Mutations in a nanobody against a Chryseobacterium sorting domain protein

The target was the T9SS type A sorting domain-containing protein from Chryseobacterium.

Target sequence: MKSGQKLNIAIKNAKRNLKAEIYDMTGQLLTAARGSVEEINKKVNDRMQNLKTGIYIISIYDEDTSLYQSKIIKE

Starting nanobody, numbered sequentially along the chain: QVQLQESGGGLVQAGGSLRLSCAASGTSLILDASGWYRQAPGKERELVAGIIDDDDTYYADSVKSRFTISRDNAKNTVYLQMNSLKPEDTAVYYCAAANFGYGRTNYWGQGTQVTVSS

The two are predicted to dock like this:
């Protein structure tokens, strides 16, 4: 993922109150956000644009159920 | 318990090459992401190269075209081929790896010194 690029997170049958988490490779939680798929896309992309070069993990949950996980190289 | 062990560091003349290895032991887990970080005295640790799922690679601008990361999943080993070494590449190099499933885990090696003399 290069500067200025955006992620397109797609989750079928998603509820309106999802939880998104972004971790770095050391296991540190960098952000947590709640919302619909549209709100999560905006919040996650806004946060990713400000991160340093690195490897990051994005996880999205409905309550305790993992719906989405991606491993991203930010360049 | 998973352990990462780096090897291949040492002293080399500028323009030379080294190949670092990072072997994972203590589990049969497949590593989802692996990377090499380095830290020079008085500087922050920086990501030098990373690999996700054997085909998504990253290189810091300072090492592009000179360093190559690769992975041998059968051996749970990650390699960093370092060519055309420069004095500014001098640092302790750390291997890091992670699995991103249920119970997310991450691991760090102890580090291996690379010293490039001019």
């Amino acid at each position: 993922m290069k500067s200025g690029q955006k992620l397109n997170i797609a989750i079928k049958n998603a509820k309106r109150n999802l939880k998104a988490e972004i971790y770095d490779m050391t296991g540190q939680l960098l952000t947590a956000a709640r919302g619909s798929v549209e709100e999560i896309n905006k919040k996650v992309n806004d946060r990713m644009q400000n991160l340093k070069t690195g490897i990051y993990i994005i996880s999205i949950y409905d309550e305790d159920t993992s719906l989405y996980q991606s491993k991203i190289i930010k360049e | 318990q998973v352990q990462l062990q780096e090897s291949g560091g040492g002293l080399v003349q500028a323009g030379g090459s080294l190949r670092l290895s990072c072997a994972a032991s203590g589990t049969s887990l497949i590593l989802d992401a692996s990377g090499w970080y380095r830290q020079a005295p008085g500087k922050e640790r920086e990501l030098v190269a990373g690999i996700i799922d054997d085909d998504d690679t990253y290189y810091a601008d300072s090492v592009k075209s000179r360093f190559t990361i690769s992975r041998d999943n059968a051996k749970n080993t990650v390699y960093l081929q370092m060519n055309s070494l420069k004095p500014e590449d001098t640092a302790v190099y750390y291997c890091a790896a992670a699995n991103f499933g249920y119970g997310r885990t991450n691991y760090w090696g102890q580090g291996t010194q690379v010293t490039v003399s001019s």

All structures and changes in binding described here were computed, not measured in experiments.

The nanobody mutation A98E, in CDR3, was predicted to diminish binding. Neither the starting design nor the mutant could be placed reliably on the target, so no contact explained the cost of the added charge. The starting design remained the reference.

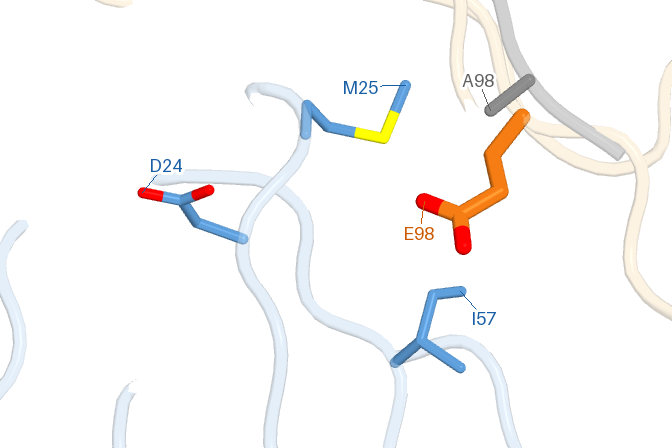
A98E near target D24, M25 and I57, with the old side chain in gray, the new one in orange and target residues in blue. The close-ups each come from a single predicted structure, whose polar contacts are dashed; the text goes by what most predictions agree on, which may be fewer bonds.

A33I, in CDR1, was predicted to boost binding. A well-defined complex now emerged, in which the isoleucine lay against target M25, I55, I57 and K71. Its branched hydrocarbon probably covered this largely nonpolar patch in a way that alanine's methyl group could not. This mutant became the reference.

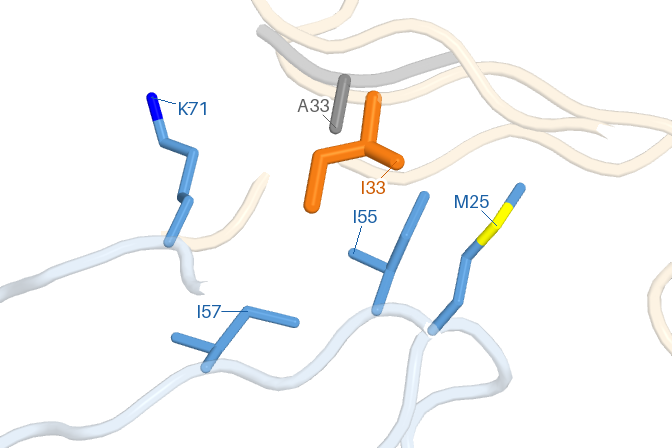
A33I with target M25, I55, I57 and K71.

F100L, in CDR3, was predicted to diminish binding sharply. The phenylalanine had rested on target I57, while its backbone formed a hydrogen bond to target Q69. The mutant had no dependable binding geometry, leaving it unclear why one hydrophobic residue served so poorly in place of another. F100 was retained.

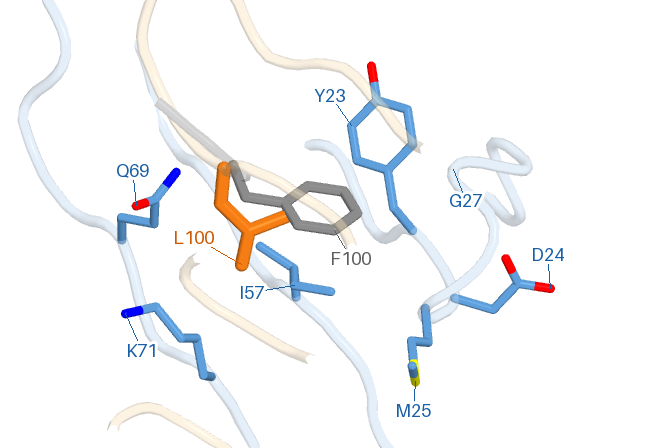
F100L superimposed on the reference pose, near target I57, Q69 and K71.

For G35V/D56N/Y58D/Y102S, the prediction was greatly diminished binding. In the reference, CDR1 residue G35 grazed target M25, and Y102 in CDR3 had no consistent partner. In CDR2, D56 touched target I73, while Y58 spread across target T53, G54, I55 and I73 and hydrogen-bonded to T53. Replacing that broad ring with a short carboxylate was a plausible liability, but the mutant's placement was uncertain and no single mutation could be blamed.

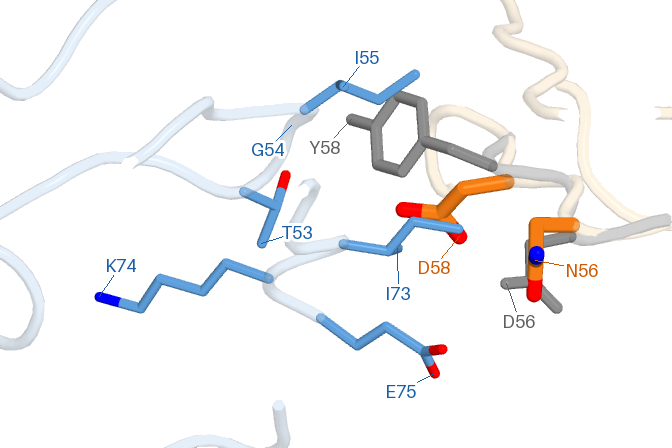
Y58D and D56N superimposed on the reference pose, near target T53, G54, I55 and I73.

I51L, in CDR2, was predicted to diminish binding. The isoleucine had only brushed target I55, yet moving its branch point left the complex poorly defined. So marginal a contact did not account for the result; the residue may have mattered more for supporting the nanobody's own loop.

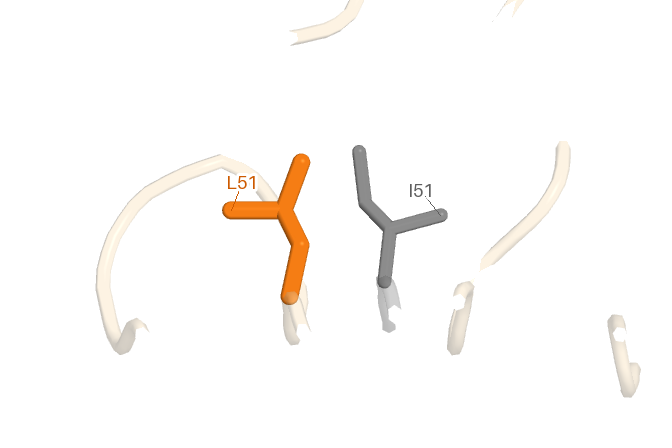
I51L, with no target residue close enough to be drawn.

G35E was predicted to diminish binding severely. Glycine had left this position free of a side chain at the edge of target M25. Although the mutant could not be positioned with confidence, a glutamate might have crowded the site or brought an unpaired charge against a nonpolar surface.

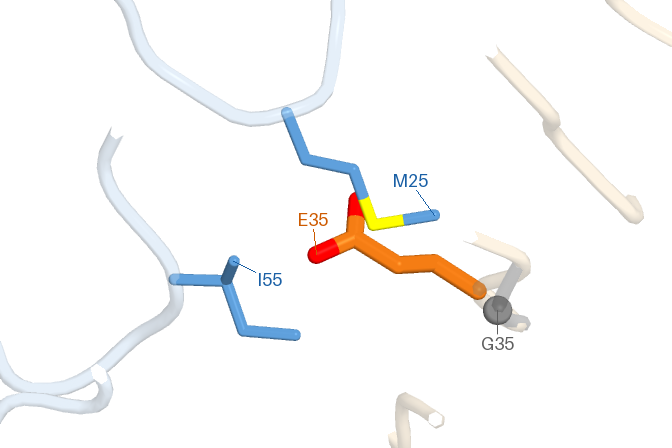
G35E superimposed on the reference pose, near target M25 and I55.

With I52T, in CDR2, predicted binding was essentially unchanged. Isoleucine had contacted target I55, K71 and I73, whereas the smaller, more polar threonine kept only K71. Nanobody L47 also lost touch with target I55, and nanobody N106 lost its hydrogen bond to the target M25 backbone. These contacts seemed dispensable in this setting, but the mutation offered no advantage and was not adopted.

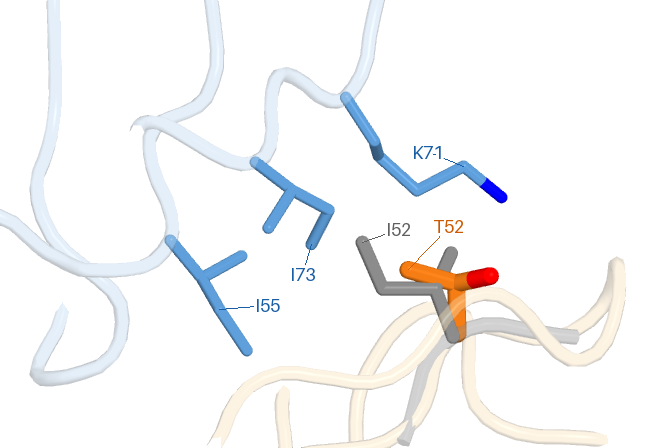
I52T with target I55, K71 and I73.

Y58A was predicted to diminish binding. Alanine lay near target I73 and E75, but gave up the tyrosine's hydrogen bond to T53 and its coverage of T53, G54 and I55. In the nanobody framework, L47 gained contact with target T53 while Y37 lost target T26. The tyrosine's value probably came from combining a flat packing surface with a hydroxyl group, and it stayed in the reference.

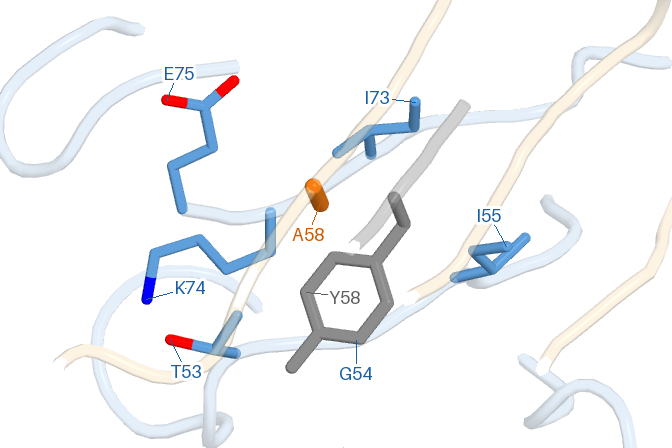
Y58A with target T53, G54, I55, I73 and E75.

R104I, in CDR3, left predicted binding about where it was. Arginine had lain against target Y23 and G27 and donated a hydrogen bond to the G27 backbone; isoleucine touched only Y23. Neither the charge nor that bond appeared essential, perhaps because a hydrocarbon side chain also suited the aromatic ring. The reference kept R104.

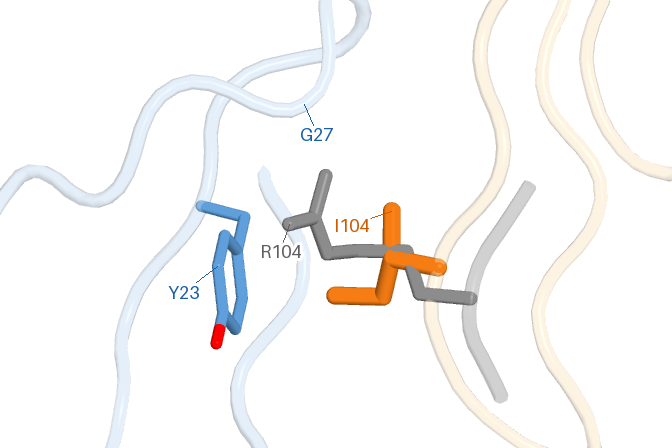
R104I with target Y23 and G27.

The CDR3 mutation N106Y was predicted to diminish binding. Asparagine had nestled against target T26 and hydrogen-bonded to the backbone of both M25 and T26. The mutant lacked a convincing docked arrangement. Tyrosine was probably too long and bulky to present a polar group so close to this target loop, and it was discarded.

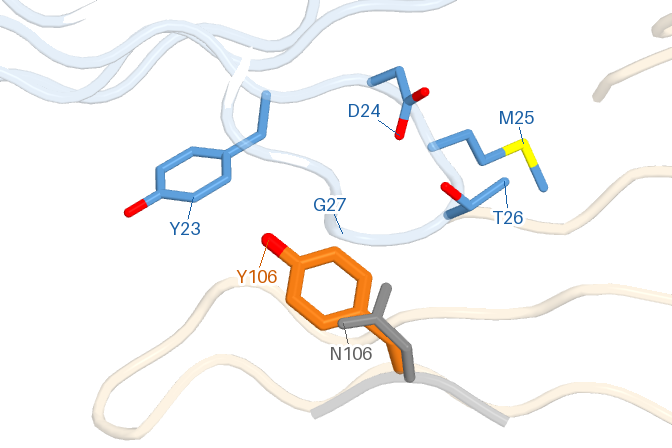
N106Y near target M25, T26 and G27.

Binding was predicted to be much diminished by G35S/G50Y/A98N/G101L. In the reference, nanobody G35 and A98 skimmed target M25, G50 in CDR2 skimmed target I55, and G101 in CDR3 made no lasting contact. Every mutation added bulk, and replacing glycines could also have restricted the backbone. With no reliable model of the mutant complex, these possible causes could not be separated.

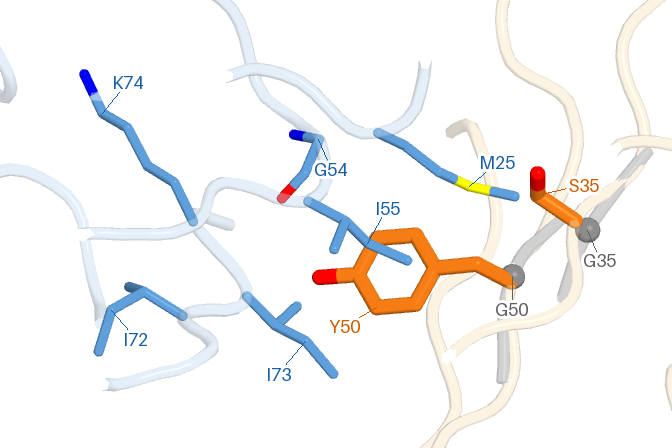
G50Y and G35S superimposed on the reference pose, near target M25, G54, I55 and I73.

A98R/Y102F was predicted to diminish binding substantially. Nanobody A98 had just reached target M25, while Y102 had no steady partner, and the mutant's position on the target was unresolved. A long, charged residue beside the methionine was the likelier problem, in keeping with A98E, although Y102F was not tested alone.

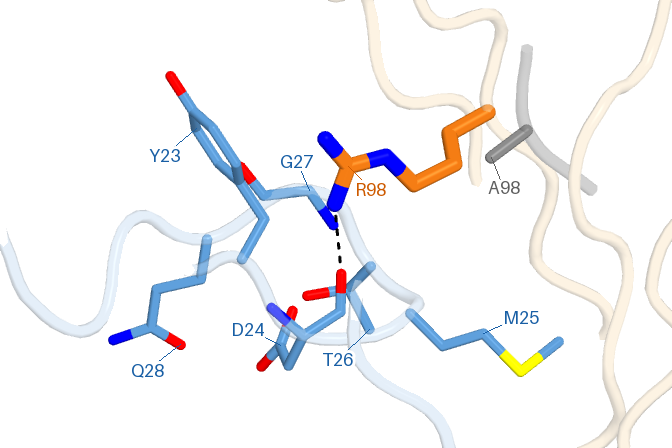
A98R near target Y23, D24, M25 and T26.

D53R/Y58D, both in CDR2, was predicted to diminish binding steeply. Nanobody D53 had formed a salt bridge with target K71, so arginine put a positive charge where a negative one had been complementary. Y58D simultaneously removed the ring that covered target T53, G54, I55 and I73. Either could have explained why the mutant found no well-supported orientation, and both original residues were kept.

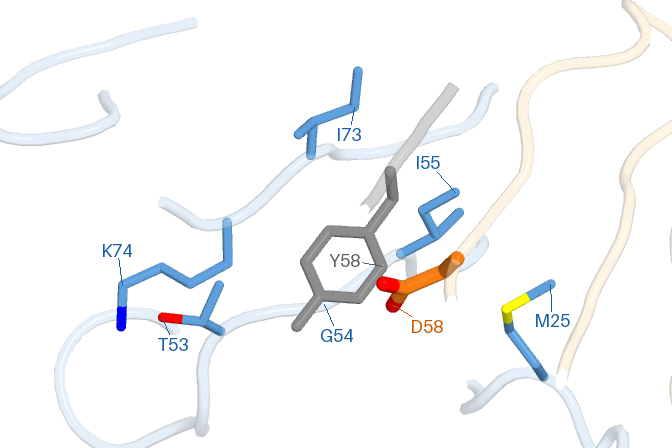
Y58D near target T53, G54, I55 and I73.

Y58A/A98V/F100L/R104I was predicted to diminish binding, although the complex stayed well defined. In CDR3, V98 made fuller contact with target M25, L100 lay against target I57, Q69 and K71, and I104 touched target Y23 and I57. Against this, A58 retained only target I73, and the hydrogen bonds from nanobody positions 58, 100, 104 and 106 disappeared, as did the contact between nanobody L47 and target I55. Loss of the tyrosine may have outweighed the new packing. The set was not adopted, but it showed that L100 could be accommodated in a different context.

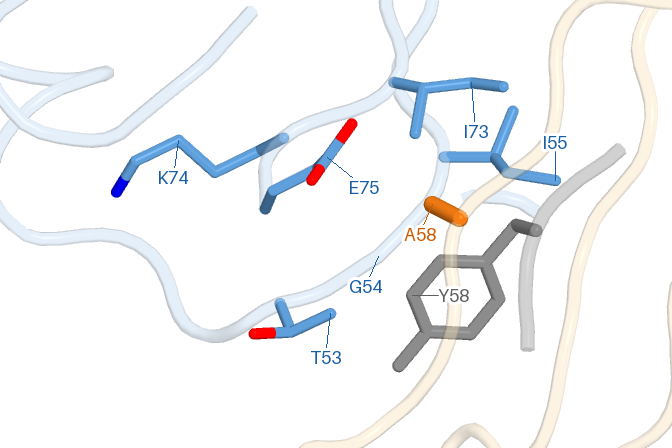
Y58A with target T53, G54, I55 and I73.

F100L/G101E/Y102R/R104I, all in CDR3, was predicted to boost binding. L100 contacted target I57, Q69 and K71, and I104 contacted target Y23, G27 and I57. The earlier hydrogen bonds to Q69 and G27 were absent, and nanobody L47 lost target G54. E101 and R102, like their predecessors, had no consistent target partners.

Since F100L alone had been strongly unfavorable and R104I alone neutral, the gain evidently depended on the combination. The two aliphatic residues may have fitted together around target I57, or the new charged residues may have influenced the loop's shape. All four mutations entered the reference.

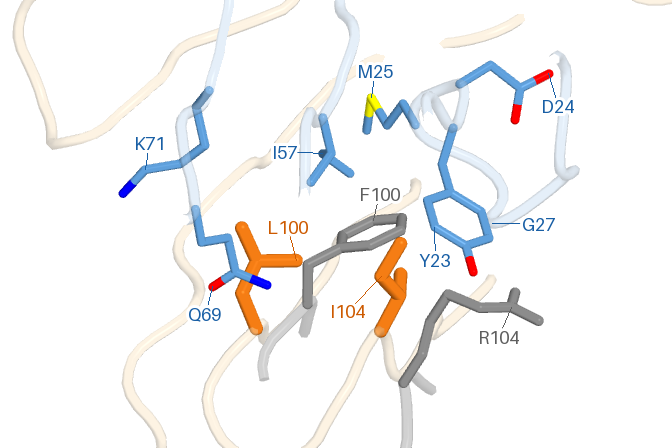
F100L and R104I with target Y23, G27, I57, Q69 and K71.

N106T was predicted to boost binding further. Threonine preserved the asparagine's hydrogen bond to the target M25 backbone and its contact with T26. Nanobody I104 additionally reached target M25, while nanobody D32 lost a salt bridge with target K71. A compact, branched hydrogen-bonding residue may have fitted the loop more snugly, though the contacts at position 106 did not themselves reveal why. This mutant became the reference.

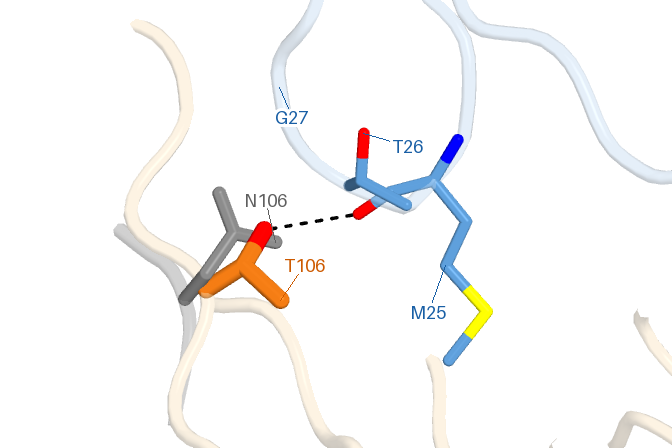
N106T with target M25, T26 and G27.

In this background, Y58A was predicted to diminish binding markedly. Alanine touched only target G54, forfeiting the hydrogen bond to T53 and the contacts with T53, I55 and I73. Nanobody L47 also lost target I55, and nanobody I104 lost target M25. The remodelled CDR3 had not made the tyrosine dispensable, and the distant losses suggested that it helped seat the whole nanobody.

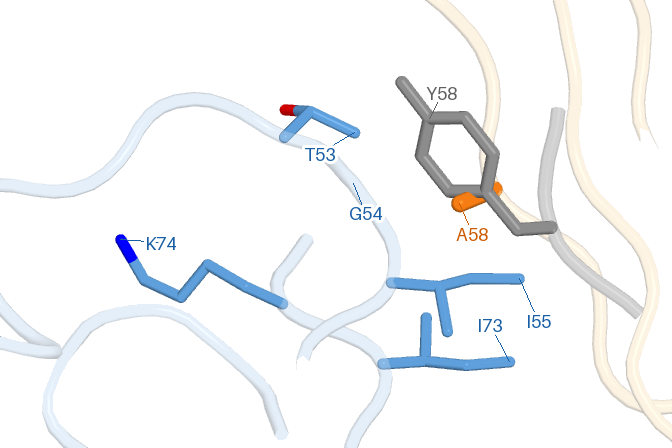
Y58A with target T53, G54, I55 and I73.

I104V made no appreciable difference to predicted binding. Valine kept the contacts with target Y23, G27 and I57 but fell short of M25, and nanobody I52 lost target I55. The shorter branched side chain apparently covered enough of the site. The reference retained I104.

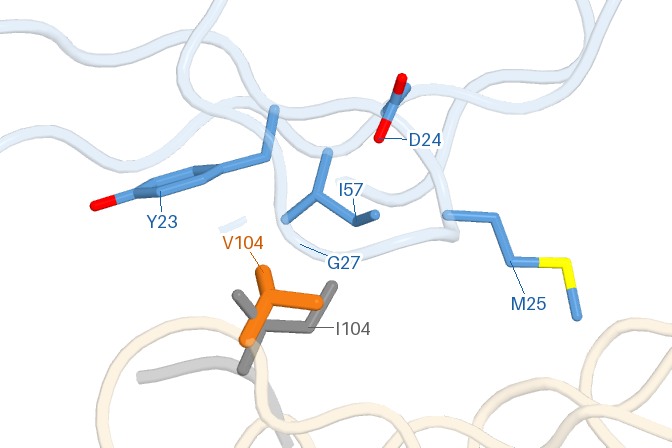
I104V with target Y23, M25, G27 and I57.

I52T/A98V was predicted to boost binding. V98 pressed against target M25, which alanine had only grazed, and nanobody L47 also gained contact with M25. T52 made only glancing contact with target K71 and I73 and no longer met I55, while nanobody I104 lost target M25 and G27. As I52T had been neutral earlier, better enclosure of the methionine by valine was the likelier source of the gain, but A98V was never tested alone. Both mutations were kept.

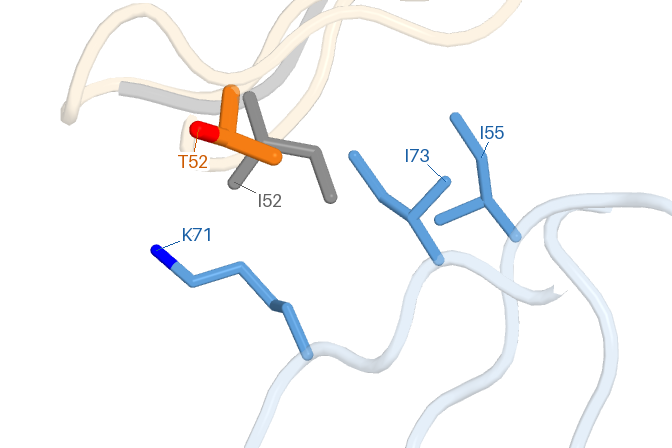
I52T with target I55, K71 and I73.

This mutant was the best design overall, with a confidently modelled interface and far stronger predicted binding than the starting nanobody. It carried A33I/I52T/A98V/F100L/G101E/Y102R/R104I/N106T.

Final sequence: QVQLQESGGGLVQAGGSLRLSCAASGTSLILDISGWYRQAPGKERELVAGITDDDDTYYADSVKSRFTISRDNAKNTVYLQMNSLKPEDTAVYYCAAVNLERGITTYWGQGTQVTVSS

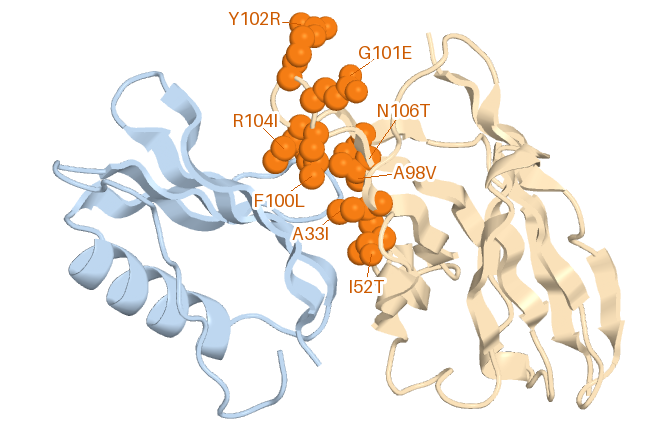
The final complex, with the target in pale blue, the nanobody in pale orange and side chains that differ from the start as orange spheres.

The predictions favored a binder that covered the target's M25 and the strand residues I55 and I57 with aliphatic side chains. On the nanobody, I33 spanned this patch, and V98, with framework residues Y37 and L47, surrounded M25. L100 and I104 extended the coverage from target I57 toward K71 and Y23. Position 104 tolerated valine, whereas leucine at 100 was favorable only alongside other CDR3 mutations.

Around this core, the predictions favored tyrosine at nanobody position 58, lying across target T53, G54, I55 and I73 and hydrogen-bonding to T53. They also favored a small polar residue at 106, preferably threonine, to meet the target M25 backbone and T26, which framework Y37 and W108 also touched. Nanobody D53 supplied a negative charge opposite target K71, although its contribution was never isolated.

Predicted binding suffered when nanobody Y58 was replaced, when 106 became tyrosine, when I51 became leucine, or when charge was placed at 35 or 98 beside the target's methionine. Every mutant that replaced G35 or G50 also fared poorly, though mostly in combinations, so these glycines were best left in place.